User: The target is a bacterial VOC family protein, possibly a single domain of it, with this sequence: MHRSRLCAIVIDVNDLDEGARFWASALGTTVSSTEPPYAWLKGGAGDLMVGVQLVPEPKTAKSRVHLDFESDDIEAEVTRLEQLGARRQQFSDHWWVMEDPFDNEFCVVARDAAEMSGTAATWEA
The starting design is a helical minibinder of 93 residues: SKKEKKLKKEIKKLLKEIKKLLKEIEKLKKDENADKEELKRLILEFYETLVEISRAVVELLGPEIYKKFATHGGTPKQYVEMYEKIRDYIDSQ

Computed backbone of the complex, before any changes:
């Protein structure tokens, strides 16, 4: 008899400090610890730790797993993320596909404010 | 070309650097009195140097050839061995 669990989301980056700052700012939190090649973000995502890992390889193919974020104003949210260093890739129906500074894809999905989780961060204009 | 010769020279220089950094890291890991912040700094520098050599290798050889050598989730020693193989490949061309 043994035990296991899913414990973390780790995002590969090519610059540890830049990657940690981008994802901390995007998530509305701070860097809690740095243990190269890793940095960890305060608060995680539910029971999961969230962090970045400095890796040498460039991204050369589309991700097969990606993160989705919901927003009640996707144009405002995408603009915020661009100011942090993200890039728009493609608009599809009701979501933007974005890339972080290291070409990791993620999506910003439209969601009515009334249907959004109470854990959602609030950003002032 | 001149650009290719410059990249080959840069890759060899960076390989020497990561080998030196690995040696320093291994030495500090064995030292019970080692400064833990210095160890963190050296490990960070090692991986930052790996990013530099990776960029130079991809610029010289392209991403498809790089992928033939790339390891998934390697140790510092495994990365040094990977770039030694890449250097040998470059020298054989």
């Amino acid at each position: 008899m043994h035990r296991s669990r899913l414990c973390a989301i780790v995002i590969d980056v090519n610059d540890l400090d830049e990657g940690a700052r981008f994802w901390a700012s995007a998530l509305g939190t701070t860097v809690s610890s740095t243990e190269p090649p890793y940095a960890w973000l305060k608060g995680g995502a539910g029971d999961l730790m969230v962090g970045v890992q400095l890796v040498p390889e460039p991204k050369t193919a589309k991700s097969r797993v990606h993160l989705d974020f919901e927003s009640d104003d996707i144009e405002a949210e995408v603009t915020r993320l661009e100011q942090l260093g993200a890039r728009r890739q493609q608009f599809s129906d009701h979501w933007w596909v974005m890339e972080d500074p290291f070409d990791n894809e993620f999506c910003v999905v439209a969601r009515d404010a009334a249907e959004m989780s109470g854990t959602a961060a609030t950003w002032e204009a | 070309s001149k650009k290719e010769k410059k990249l080959k020279k840069e890759i060899k220089k960076l390989l020497k650097e990561i080998k030196k950094l690995l040696k320093e890291i291994e030495k500090l890991k064995k030292d019970e009195n080692a400064d833990k912040e210095e160890l963190k700094r050296l490990i960070l520098e090692f991986y930052e140097t790996l990013v530099e050599i990776s960029r130079a290798v991809v610029e010289l050889l392209g991403p498809e050839i790089y992928k033939k050598f790339a390891t998934h989730g390697g140790t510092p020693k495994q990365y040094v061995e990977m770039y030694e193989k890449i250097r040998d490949y470059i020298d054989s061309q």
What is the site like?

Reply: It is mostly loops and strands. The binder's helix 2 lies across the target's Pro36, Pro37, Leu16, Leu54 and Pro56, while helix 3 reaches the target's Glu57 and Thr60. Every structure and binding outcome here is computed, and none is measured.

User: The first variant has I43Y and L50E in helix 2, where the binder's Ile43 rests on the target's Pro36 and Leu50 on Pro56. True or false: predicted binding weakens.

Reply: True, by a wide margin, and no reliable complex emerges. A bulky ring or a charge may sit poorly against these nonpolar prolines, but either mutation could be responsible.

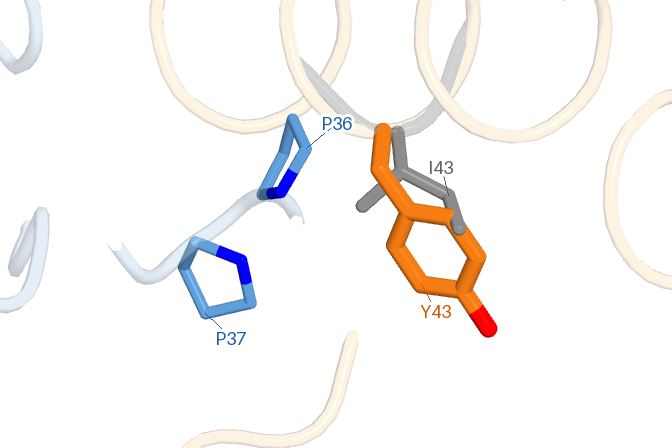
I43Y laid onto the starting pose near Pro36 and Pro37, with the old side chain gray, the new one orange and target residues blue. Here and below, any dashes link polar atoms that lie close in one sampled model; the discussion ignores those that don't recur across predictions.

User: The binder's Glu48 only grazes the target's Leu54. Is E48K good or bad for predicted binding?

Reply: Neither, so the starting design remains the current lead. Lysine also just brushes Leu54, and the binder's Val51 slips off the target's Asn14. Charge probably matters little at so peripheral a position.

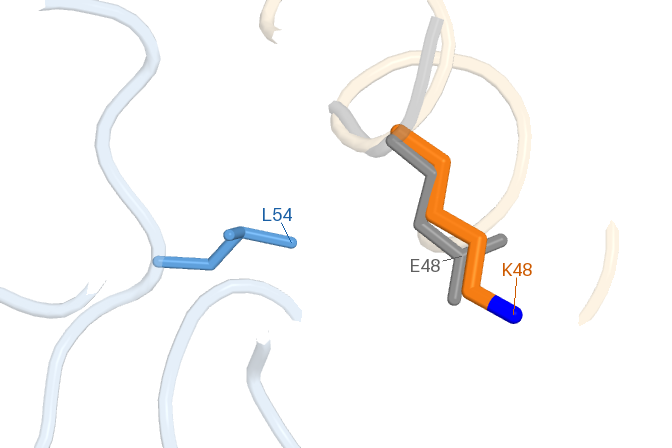
E48K beside the target's Leu54.

User: Next are L44W and L50V. The binder's Leu44 sits against the target's Leu16 and Pro36, and Leu50 against Pro56. Does this variant lose predicted affinity?

Reply: Yes, heavily, and its placement becomes uncertain. Tryptophan may be too large for the space leucine fills, and valine is less suited to a helix, though the two effects cannot be separated.

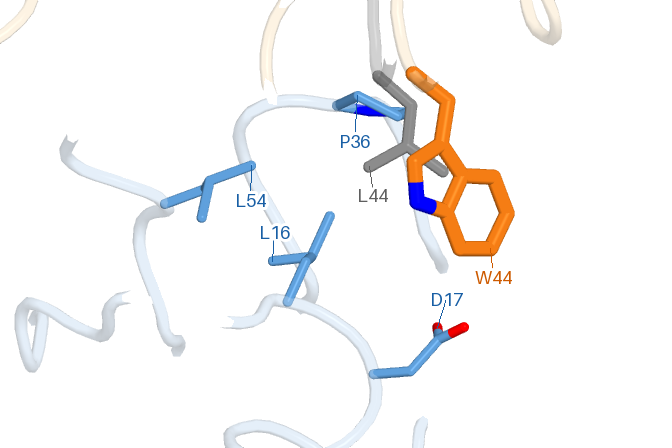
L44W with the target's Leu16, Asp17, Pro36 and Leu54.

User: L50F and V58L enlarge binder residues touching the target's Pro56 and Pro58, respectively. Is the variant modelled as tighter or looser than the current lead?

Reply: Looser. Phe50 still meets Pro56 and Leu58 still meets Pro58, so the added bulk finds no new partners. The contacts alone do not explain the drop.

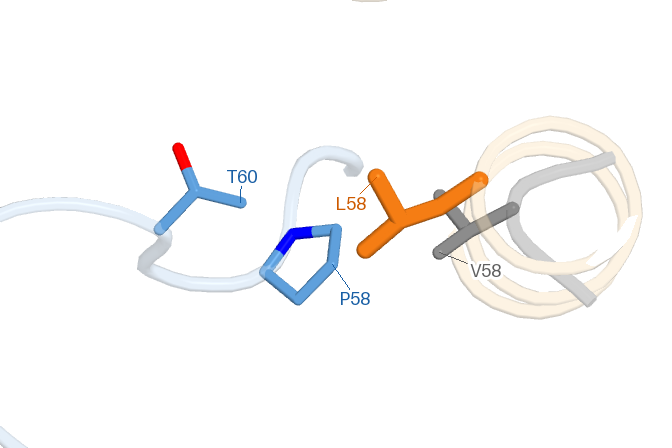
V58L near the target's Pro58 and Thr60.

User: In helix 3, the binder's Pro63 touches the target's Thr60. Would you classify P63I as affinity-enhancing, affinity-reducing or neutral in the predictions?

Reply: Affinity-enhancing, and this variant becomes the current lead. Ile63 keeps the Thr60 contact and the binder's Lys67 joins it there, although Val58 leaves the target's Pro58. Replacing the rigid proline plausibly lets helix 3 settle more snugly against this loop.

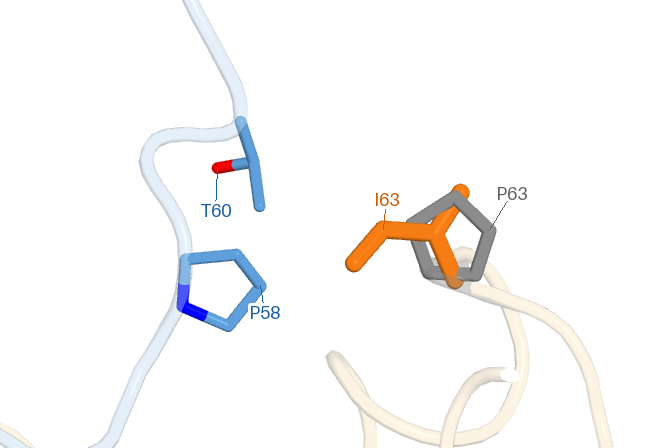
P63I near the target's Pro58 and Thr60.

User: The binder's Val51 lies against the target's Asn14. Is predicted binding gained or reduced with V51L?

Reply: Sharply reduced. Leucine reaches the target's Leu54 and Pro56 as well as Asn14, but the binder's Ser54 stops packing against Pro56, and its His72 loses a hydrogen bond to the target's Glu57. The larger side chain probably wedges its neighbors away, so touching more residues need not mean a better fit.

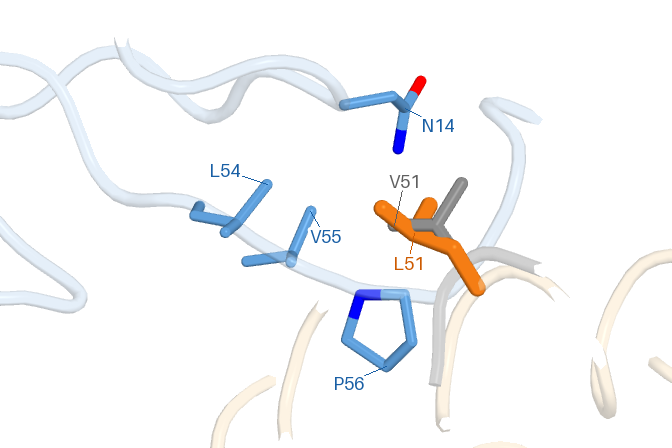
V51L among the target's Asn14, Leu54, Val55 and Pro56.

User: L44D and L50Y replace the binder's leucine on the target's Leu16 and Pro36 and its leucine on Pro56. True or false: this makes a weaker binder in the predictions.

Reply: True, far weaker, with no dependable binding mode. Burying aspartate against a nonpolar patch is likely costly, and tyrosine may add crowding at Pro56.

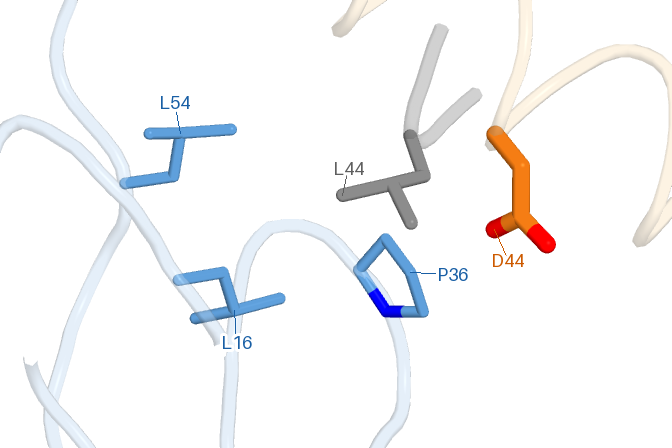
L44D near the target's Leu16, Pro36 and Leu54.

User: Thr71, in a binder loop, makes only glancing contact with the target's Glu57. Is T71V expected to be good or bad for binding?

Reply: Neither, and it is not kept. Val71 has no consistent partner on the target. The binder's Val58 regains the target's Pro58, while His72 loses its hydrogen bond to Glu57. These shifts may offset each other or simply matter little.

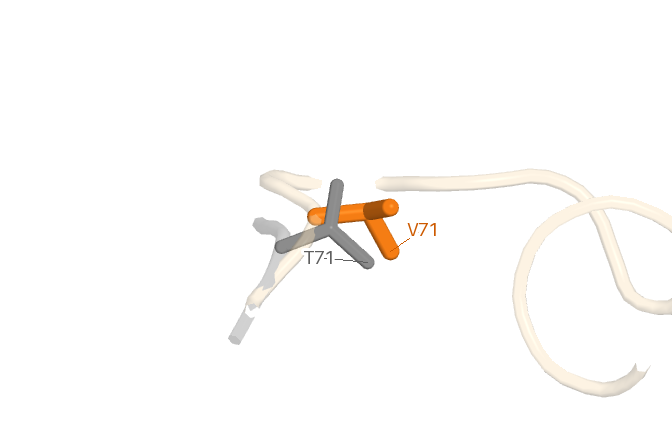
T71V, with no target residue close enough to be drawn.

User: Now take L44V, E48R, V51I and I63L together. The binder's Leu44 contacts the target's Leu16 and Pro36, Glu48 skims Leu54, Val51 touches Asn14, and Ile63 touches Thr60. Is predicted affinity lost?

Reply: Yes, a great deal, and the binder finds no convincing position. Shortening residue 44 could leave a gap, while enlarging residue 51 could cause crowding, as leucine seems to. No single mutation can be blamed.

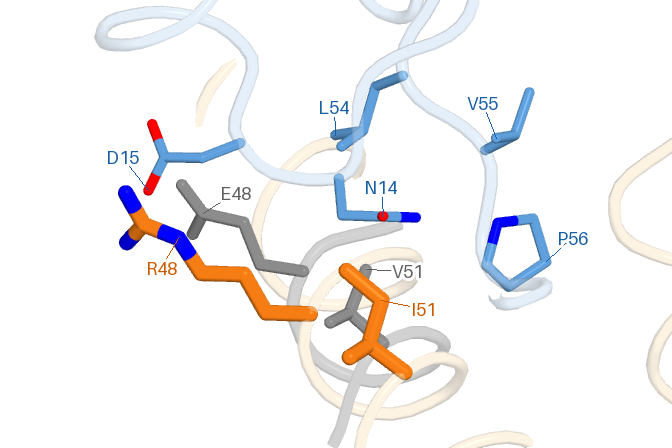
V51I and E48R near the target's Asn14, Asp15, Leu54, Val55 and Pro56.

User: Another variant combines I43F, L44F, I63Q and Y66F. The binder's Ile43 and Leu44 share the target's Pro36, with Leu44 also on Leu16. Ile63 meets Thr60, and Tyr66 lies along Glu57 and Pro58. Is it predicted to be tighter or looser than the current lead?

Reply: Much looser, and the complex is too uncertain to read contacts from. Adjacent phenylalanines may overfill the space around Pro36, though the helix 3 mutations could contribute too.

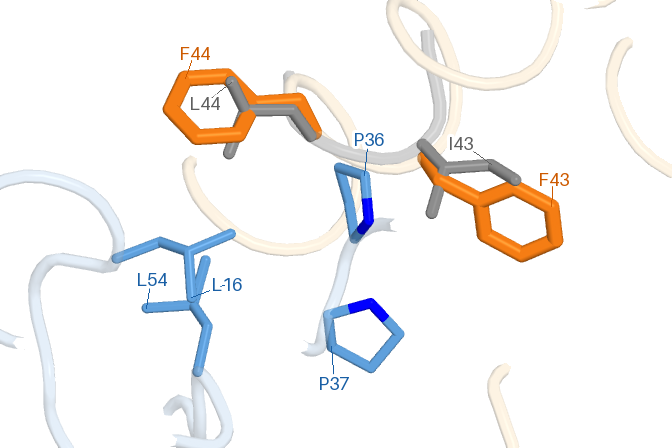
L44F and I43F near the target's Leu16, Pro36, Pro37 and Leu54.

User: The binder's Tyr47 spans the target's Pro37 and Leu54. Is Y47L computed to be affinity-enhancing, affinity-reducing or neutral?

Reply: Strongly affinity-reducing. This mutation alone leaves no trustworthy pose. Aromatic rings pack well against proline, and leucine probably lacks the reach and flat face needed to join these two parts of the target.

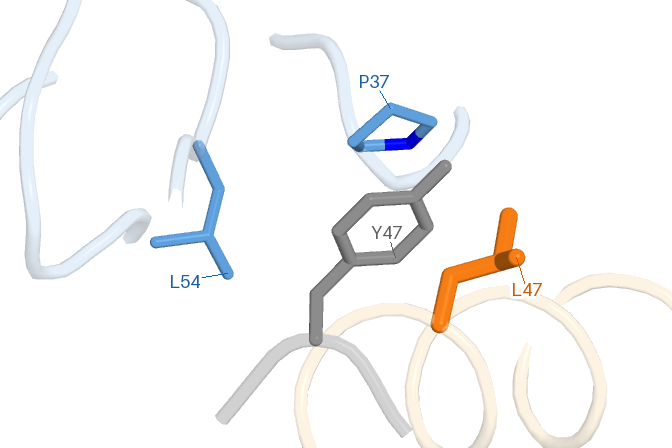
Y47L laid onto the current lead's pose, beside the target's Pro37 and Leu54.

User: What about L50S with T75S? The binder's Leu50 rests on the target's Pro56, and Thr75, in a loop, has no regular contact. Is modelled binding gained or reduced?

Reply: Gained, and both mutations enter the current lead. Ser50 still touches Pro56, while Ser75 stays clear of the target. The binder's Tyr47 now reaches Pro56 too, and Tyr79 in helix 4 hydrogen-bonds to the target's Glu57, as His72 loses its bond there. A small residue at 50 may let the tyrosines move closer, although neither mutation is tested alone.

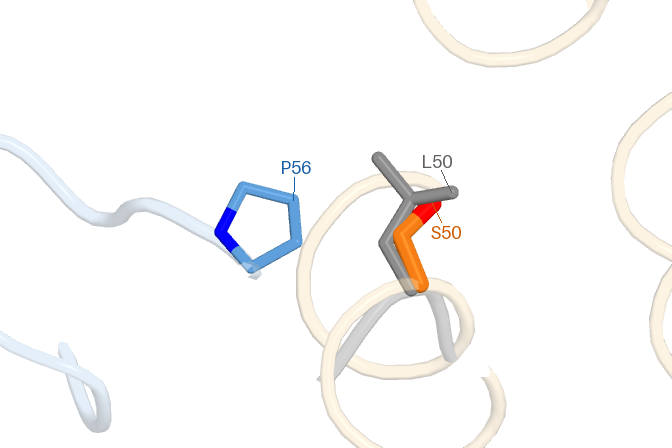
L50S beside the target's Pro56.

User: Consider Y47R, E48Q, T71A and G73A. The binder's Tyr47 now covers the target's Pro37, Leu54 and Pro56. Glu48 brushes Leu54, while Thr71 and Gly73 brush Glu57. True or false: predicted binding becomes weaker.

Reply: True, and severely so, with no credible docking. Losing the Tyr47 ring is the likeliest cause given the Y47L result, though the other mutations may play a part.

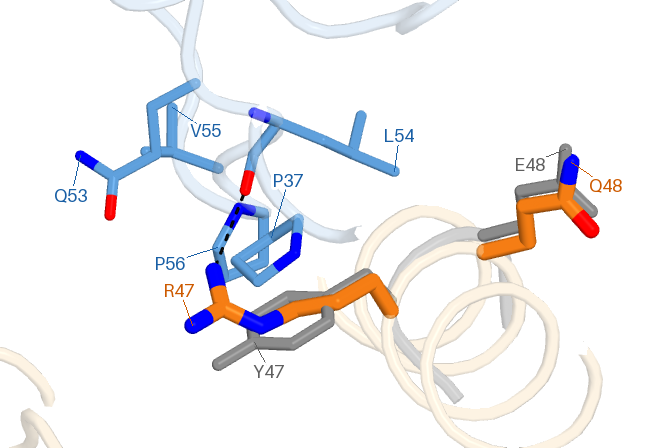
Y47R and E48Q near the target's Pro37, Gln53, Leu54, Val55 and Pro56.

User: The binder's Val51 touches the target's Asn14, and Ile63 now touches both Pro58 and Thr60. Is V51I with I63V good or bad for predicted binding?

Reply: Very bad. Ile51 extends to the target's Pro56 as well as Asn14, while Val63 keeps Thr60 but loses Pro58. Crowding at 51 would agree with V51L, and the shorter residue at 63 may also loosen the fit.

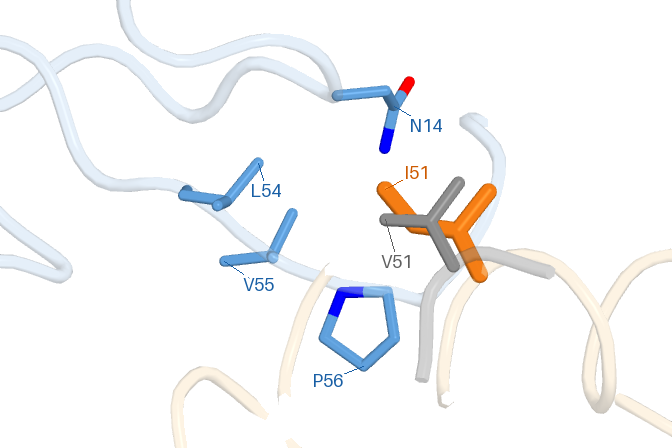
V51I among the target's Asn14, Leu54, Val55 and Pro56.

User: Next come R55Q, T71V, G73H and I90V. The binder's Arg55 and Ile90 have no lasting target contact, and Thr71 and Gly73 are only just within reach of the target's Glu57. Does the variant lose predicted affinity?

Reply: No, it gains affinity in the prediction and becomes the current lead. His73 packs against the target's Asp12 and hydrogen-bonds to it. Val71 still only skims Glu57, and Gln55 and Val90 stay off the target. Histidine can donate a hydrogen bond to a carboxylate, which makes G73H the likeliest contributor, but it is never tested alone.

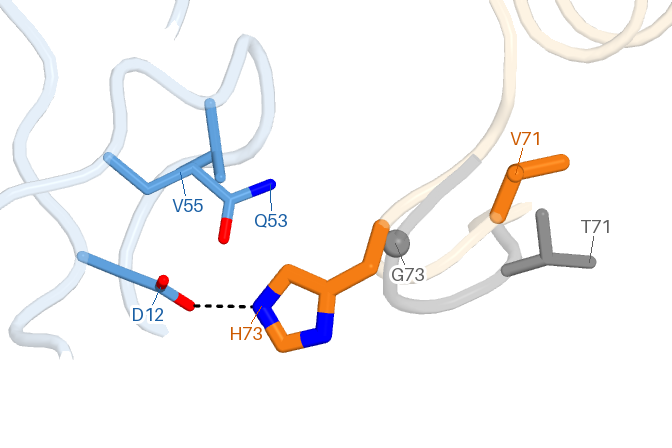
G73H and T71V near the target's Asp12, Gln53 and Val55.

User: Then there are Y47R, Y66N, H72Y and Y79F. The binder's Tyr47 covers the target's Pro37, Leu54 and Pro56, and Tyr66 covers Glu57 and Pro58. His72 grazes Glu57, while Tyr79 rests on Pro56 and hydrogen-bonds to Glu57. Is the variant modelled as tighter or looser than the current lead?

Reply: Far looser, with no well-defined complex. It removes the rings at 47 and 66 and the hydroxyl that Tyr79 offers Glu57. Losing Tyr47 may be enough by itself.

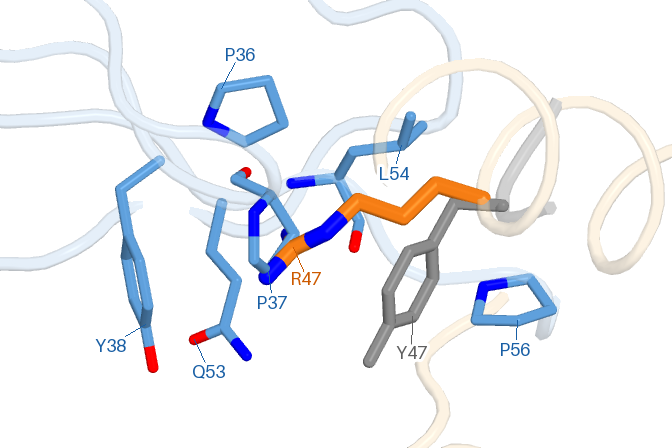
Y47R laid onto the current lead's pose, near the target's Pro36, Pro37, Tyr38, Gln53, Leu54 and Pro56.

User: Which design comes out best overall?

Reply: The one carrying L50S, R55Q, P63I, T71V, G73H, T75S and I90V. It is predicted to bind far better than the start, with a confidently modelled interface. Its sequence is: SKKEKKLKKEIKKLLKEIKKLLKEIEKLKKDENADKEELKRLILEFYETSVEISQAVVELLGIEIYKKFAVHHGSPKQYVEMYEKIRDYVDSQ

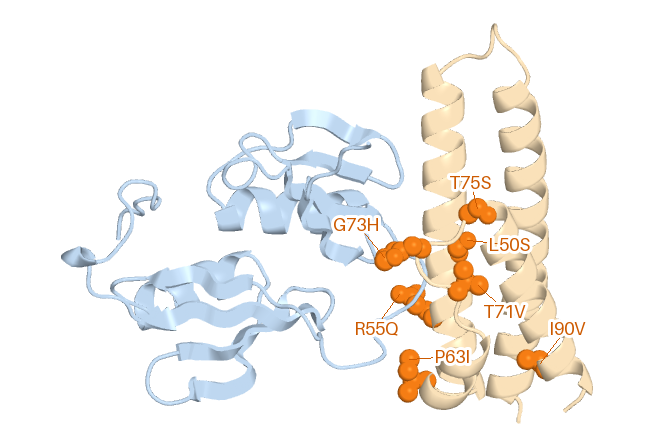
The whole final complex, with the target pale blue, the binder pale orange and side chains that differ from the start as orange spheres.

User: So what does this target want from a binder?

Reply: The predictions favor closely fitted nonpolar packing over its prolines, with polar contacts around the edge. In the binder's helix 2, they favor Tyr47 across the target's Pro37, Leu54 and Pro56, a small serine at 50, and a compact valine at 51 against Asn14 and Pro56. Ile43 and Leu44 cover the patch formed by the target's Pro36 and Leu16, beside a salt bridge from the binder's Lys40 to the target's Glu35.

Along the target's loop from Pro56 to Thr60, they favor the binder's Ile63, supported by Tyr66, Lys67 and Tyr79, whose hydroxyl bonds to Glu57. A hydrogen-bond donor at binder position 73 appears to suit the target's Asp12.

The clearest things to avoid are replacing Tyr47 and enlarging Val51. Variants that alter Ile43 or Leu44, or put a bulky or charged residue at 50, also fare poorly in the predictions, though always alongside other mutations. Binder positions 48 and 71 look more forgiving.